# Nanobody design against transcription elongation factor GreAB

The target was the bacterial transcription elongation factor GreAB.

Target sequence: MSTMTSNRTIYITKADMTRLRSLIESMKSSREDLKTLRAELDQAQVVTAEELPEDVISMNSKASLRDLETDELMVYTLVFPAKANIDEGMISVLAPIGTAMLGRKVGDEFAWQIPAGTVRLKVENVLYQPEAAGHFNL

Starting nanobody, numbered sequentially: EVQLQESGGGLVQAGGSLRLSCAASGSISPNDPMGWYRQAPGKQREVVAVILSARHKMYVDSVKGRFTISRDNAKNTVYLQMNSLKPEDTAVYYCNVFPLYTDGEDEWGKGTLVTVSS

All structures and binding effects described here were computed rather than measured.

## Trial 1: N31T/H56S/F98W/Y101R

In the starting binder, N31 grazed target Y76, H56 lay against E69 and T70, F98 against M1 and I114, and Y101 against Y76, I91 and I97. With all four changed, predicted binding was far weaker, so the starting design remained the reference, the best design so far. No reliable pose emerged. Putting arginine into Y101's hydrophobic site may have contributed.

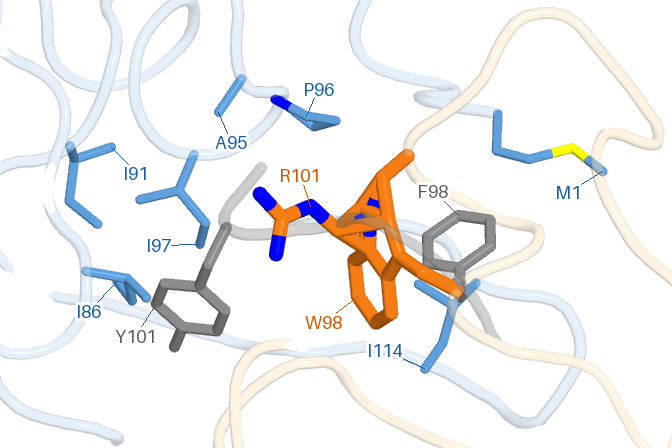
Y101R and F98W laid onto the reference pose, with old side chains gray, new ones orange and target residues, including I91, I97 and I114, blue. Each close-up shows one of several predicted models, with close polar atoms joined by dashes; the description keeps to bonds found in a majority of the models.

## Trial 2: R55G/M58S/F98N/L100Y

Binder R55 touched target E72, M58 touched A116 and G117, and F98 touched M1 and I114. L100 covered P96, I97 and W112, sharing a backbone hydrogen bond with I97. The changes were predicted to diminish binding. In a shifted pose, G55 had no steady partner, S58 bonded to A116's backbone, and N98 only brushed P115. Y100 moved to I114 and P115, giving up the I97 bond, a plausible cost.

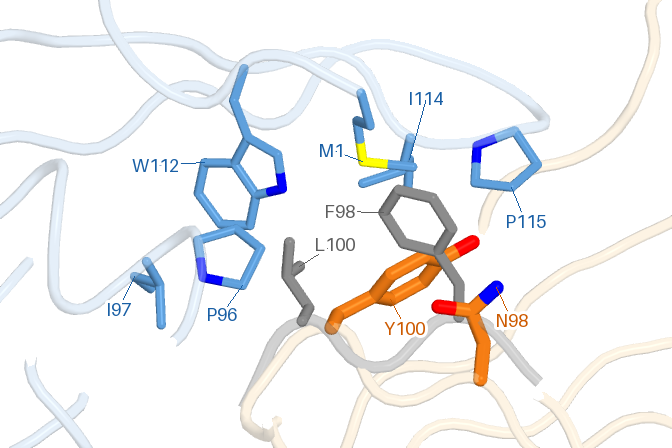
L100Y and F98N with target P96, I97, W112, I114 and P115.

## Trial 3: H56R

H56, in the binder's CDR2, rested on target E69 and T70. Arginine was predicted to boost binding, and this variant became the reference. R56 kept both contacts and added a hydrogen bond to the backbone of target T118. Its greater reach probably helped, as may its positive charge beside acidic E69.

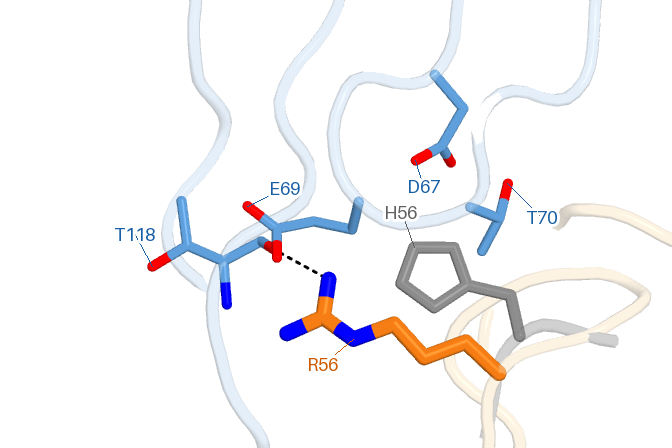
H56R with target D67, E69, T70 and T118.

## Trial 4: N31F/L52I/S53T/F98E

Binder N31 lightly touched target E72, M74 and Y76, and S53 grazed D67 and T70. L52 met I114 and A116, while F98 met W112 and I114. Predicted binding was stronger, and all four changes entered the reference.

The binder repositioned, with F31 on target I86 and D87 and T53 hydrogen-bonded to E72, while I52 and E98 made only faint contact. Binder R56 gained salt bridges to D67 and E69, and S29 bonded to D87. Better pairing with these acidic side chains may explain the gain, though no single change can be credited.

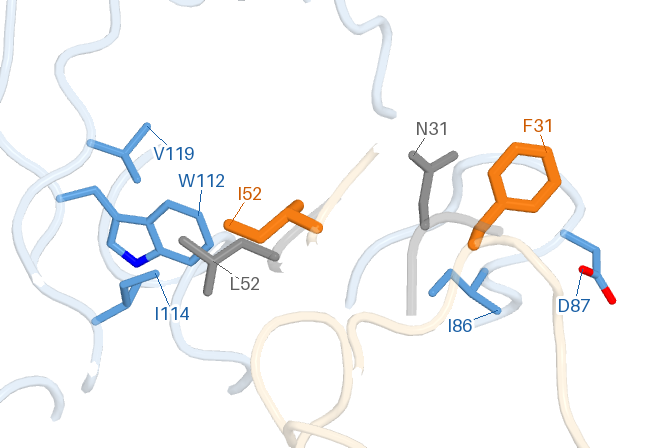
L52I and N31F, with the old binder laid onto the new pose, beside target I86, D87, W112, I114 and V119.

## Trial 5: R56L/M58F/P99L/Y101F

Binder R56 formed salt bridges with target D67 and E69, M58 lay along I114 and A116 through V119, and P99 grazed P96. Y101 hydrogen-bonded to Y76 and touched I86, I91 and I97. This set gave weaker predicted binding and was dropped. The pose moved, leaving L56 on E69, F58 on A116 and L99 still grazing P96. The likely costs were the salt bridges and the Y76 bond, which leucine and phenylalanine cannot make.

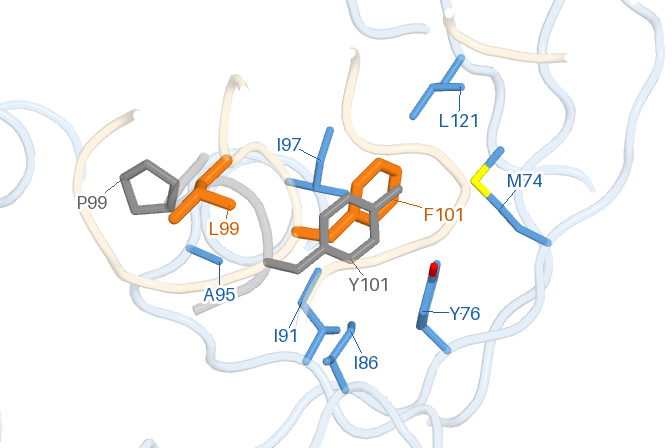
Y101F and P99L with target M74, Y76, I91 and I97.

## Trial 6: Y101F

Binder Y101 in CDR3, the hydrogen-bond partner of target Y76, was now changed alone. Removing its hydroxyl was predicted to diminish binding sharply. The ring still sat among Y76, I91 and I97 and reached M74, but the bond was gone, as were CDR1's contacts with target D87. The hydroxyl may have helped hold that wider arrangement together.

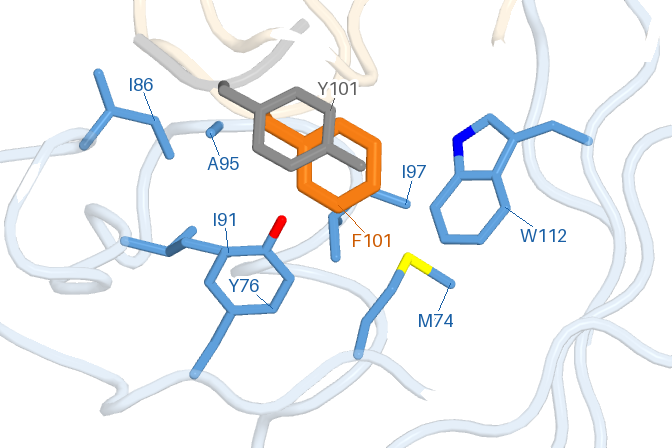
Y101F with target M74, Y76, I86, I91 and I97.

## Trial 7: A54P/R55I/P99L/L100R

Binder A54 had no steady contact, while R55 touched target T70 and E72 and bonded to T70's backbone. P99 grazed P96, and L100 touched W112 and I114 while bonding to I97's backbone. Together the changes were predicted to boost binding, giving a new reference.

In the adjusted pose, P54 brushed E72, I55 lay on T70 and E72, and L99 remained peripheral. R100 rested on P96 and W112 and kept the I97 bond, which uses only backbone atoms. Binder F31 moved to target E72 and M74. Proline may have stiffened CDR2, and arginine often lies well against tryptophan, but neither effect was isolated.

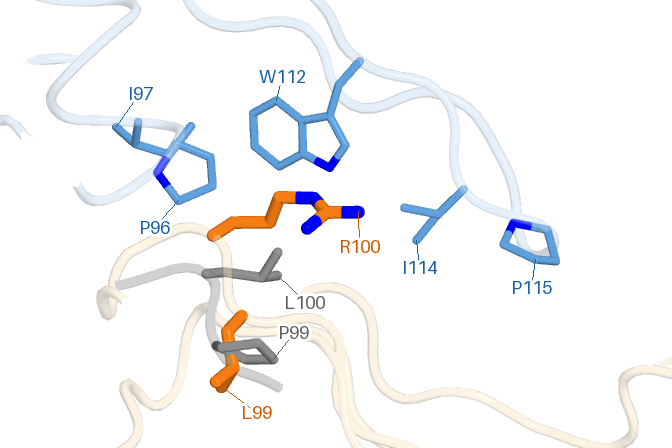
L100R and P99L with target P96, I97, W112 and I114.

## Trial 8: T53V

Binder T53, in CDR2, hydrogen-bonded to target E72. Predicted binding was much weaker with valine, and the binder could not be placed with confidence. Valine has nearly threonine's shape but no hydroxyl, which suggests that the bond to E72 was an important anchor.

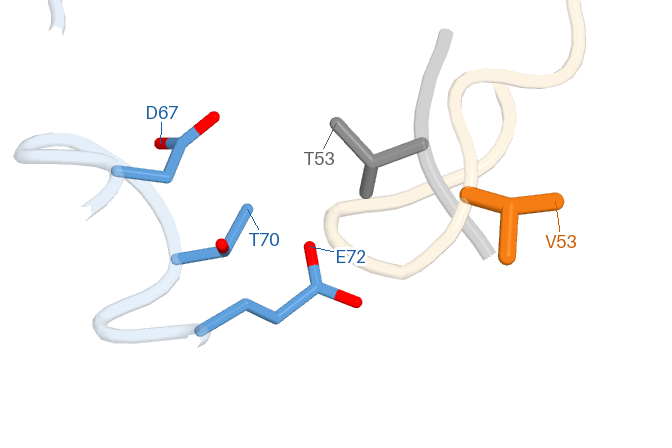
T53V laid onto the reference pose, with target D67, T70 and E72.

## Trial 9: Y101F

In this reference, binder Y101 nestled among target M74, Y76, I91, I97 and W112 without its earlier hydrogen bond. Phenylalanine was again predicted to diminish binding, though less severely. F101 touched the same residues, so its own contacts do not explain the result. Elsewhere, binder F31, P33 and V50 lost contact with target E72, I114 and A116, respectively.

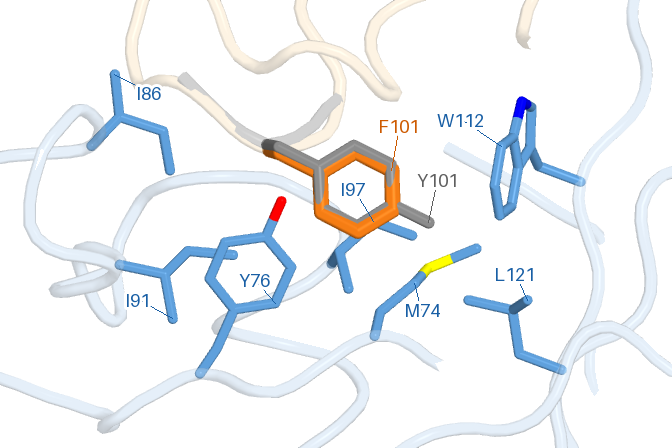
Y101F with target M74, Y76, I91, I97 and W112.

## Trial 10: F31R/R56N/M58F/R100L

Binder F31 touched target E72 and M74, and R56 engaged E69, T70 and the T118 backbone. M58 touched A116, and R100 met P96, I97 and W112. The variant had far weaker predicted binding. Although the binder's new R31 formed salt bridges with D67 and E72, N56 found no steady partner and T53 lost its bond to E72. F58 and L100 preserved the earlier contacts. The new arginine may have competed with CDR2 for the acidic patch.

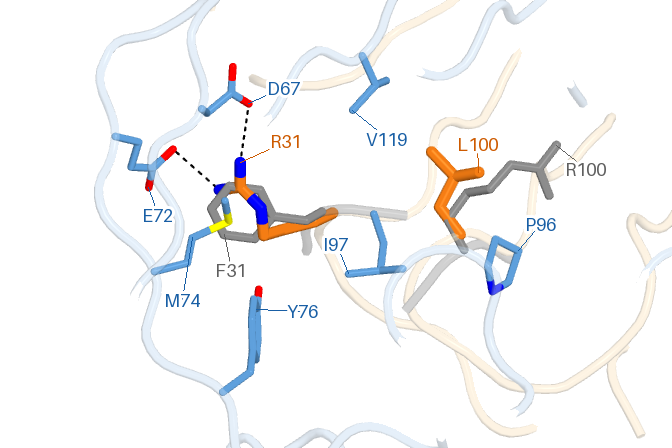
R100L and F31R with target D67, E72, M74, P96 and I97.

## Trial 11: I52T/T53R/R56Y/D103F

Binder I52 touched target I114 and A116, T53 bonded to E72, and R56 to T118's backbone. D103 formed a salt bridge with target R31 and touched L94 and A95. Replacing them was predicted to diminish binding greatly. No dependable pose was found, perhaps because several polar anchors were replaced at once.

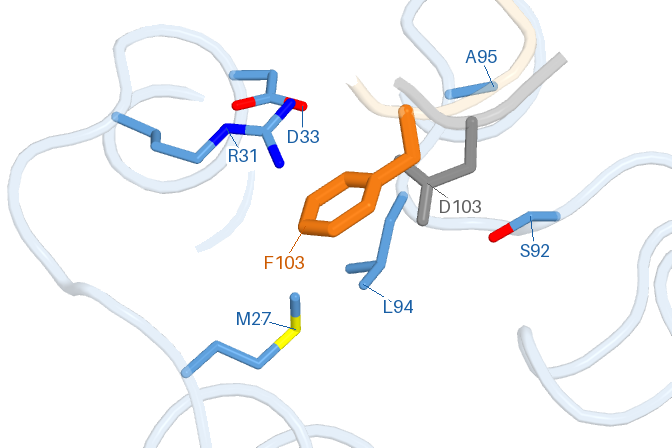
D103F with target R31, D33, L94 and A95.

## Trial 12: S29W

S29, in the binder's CDR1, sat against target I86. With tryptophan, predicted binding was far weaker. W29 spread across target Y76, I86, G89, M90 and I91, and R56 regained its salt bridges, but binder F31, P33 and Y37 lost contact with E72, I114 and P115, respectively. The bulky ring may have disturbed how the rest of the binder sat.

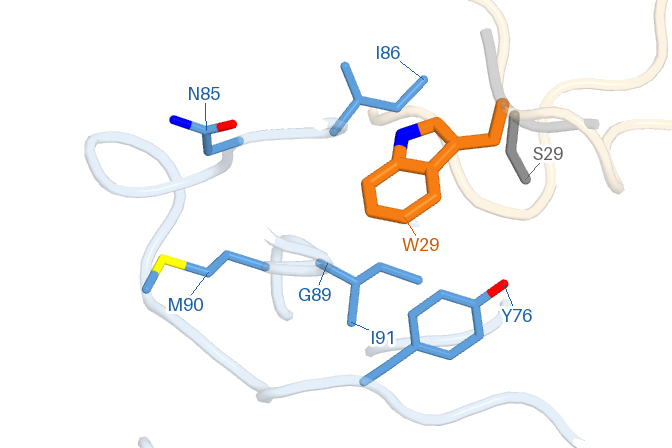
S29W with target Y76, I86, G89, M90 and I91.

## Trial 13: L99T

Binder L99 made only glancing contact with target P96. Threonine was predicted to diminish binding steeply, and the pose became uncertain. Target contacts do not explain this; the residue may instead influence CDR3's shape.

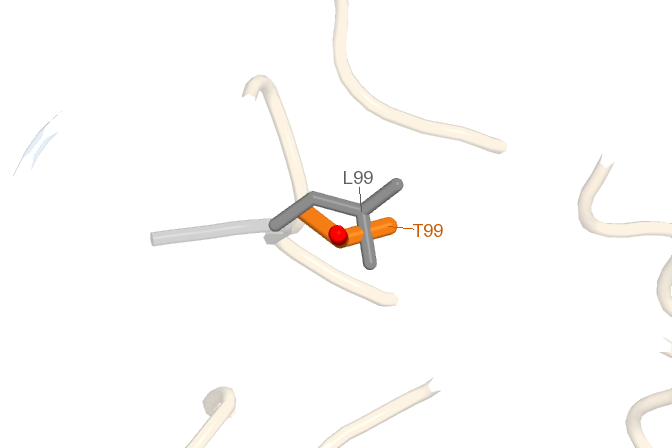
L99T laid onto the reference pose, with no target residue near enough to draw.

## Trial 14: S29K/L99Y/R100K/Y101T

Binder S29 touched target I86, L99 grazed P96, R100 met P96, I97 and W112, and Y101 filled the site around Y76 and I91. Predicted binding became much weaker, with no trustworthy pose. Losing Y101's ring is a plausible cause, though the changes cannot be separated.

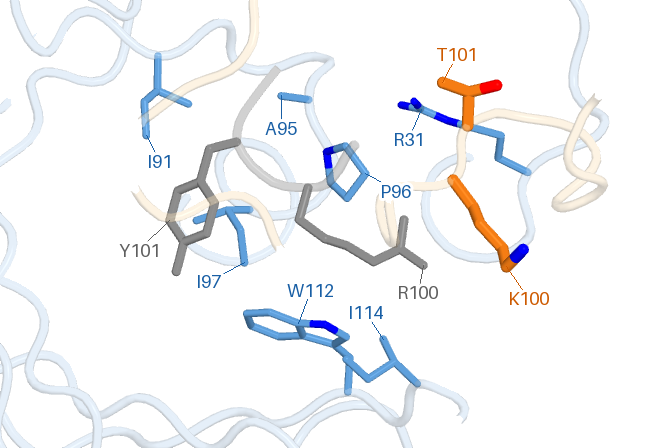
Y101T and R100K laid onto the reference pose, with target I91, P96, I97 and W112.

## Trial 15: I28P/T53D/Y101H/D103S

Binder I28 brushed target I86, T53 bonded to E72, Y101 occupied its hydrophobic site, and D103 paired with target R31. The combination was predicted to diminish binding heavily, and no pose could be assigned reliably. Possible reasons include repulsion between D53 and target E72, a more polar ring at 101 and the removal of D103's charge.

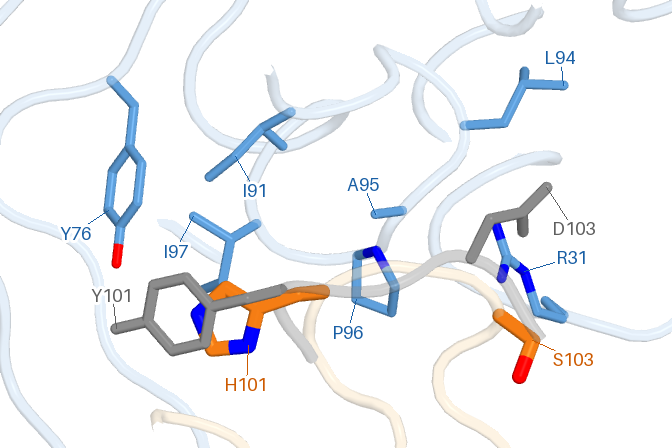
Y101H and D103S laid onto the reference pose, with target R31, Y76, I91, L94 and I97.

## The best design and what the predictions favored

The reference from trial 7 was best overall, with far stronger predicted binding than the start. It carried N31F/L52I/S53T/A54P/R55I/H56R/F98E/P99L/L100R.

Final sequence: EVQLQESGGGLVQAGGSLRLSCAASGSISPFDPMGWYRQAPGKQREVVAVIITPIRKMYVDSVKGRFTISRDNAKNTVYLQMNSLKPEDTAVYYCNVELRYTDGEDEWGKGTLVTVSS

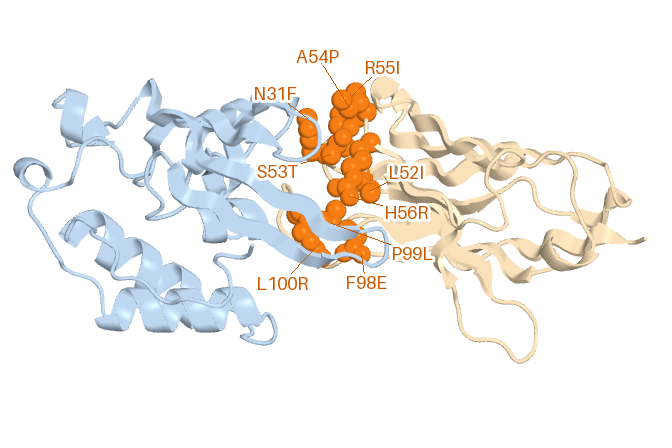
The final complex, with the target pale blue, the binder pale orange and side chains that differ from the start as orange spheres.

In the binder's CDR3, the predictions favored tyrosine at 101, hydroxyl included, in the target's hydrophobic site around Y76, I91 and I97. Beside it, the best design had a backbone bond from 100 to target I97 and an acidic residue at 103 facing target R31. In CDR2, they favored a small hydroxyl-bearing side chain at 53 for target E72 and a long, positive one at 56 near E69 and T118. Nonpolar and aromatic binder residues at 33, 37, 50, 52 and 58 covered target I114 through A116.

The predictions argued against tryptophan at 29, threonine in place of leucine at 99, and removing the hydroxyl at 53 or 101. They also disfavored new contacts, even salt bridges, that came at the expense of the CDR2 anchors.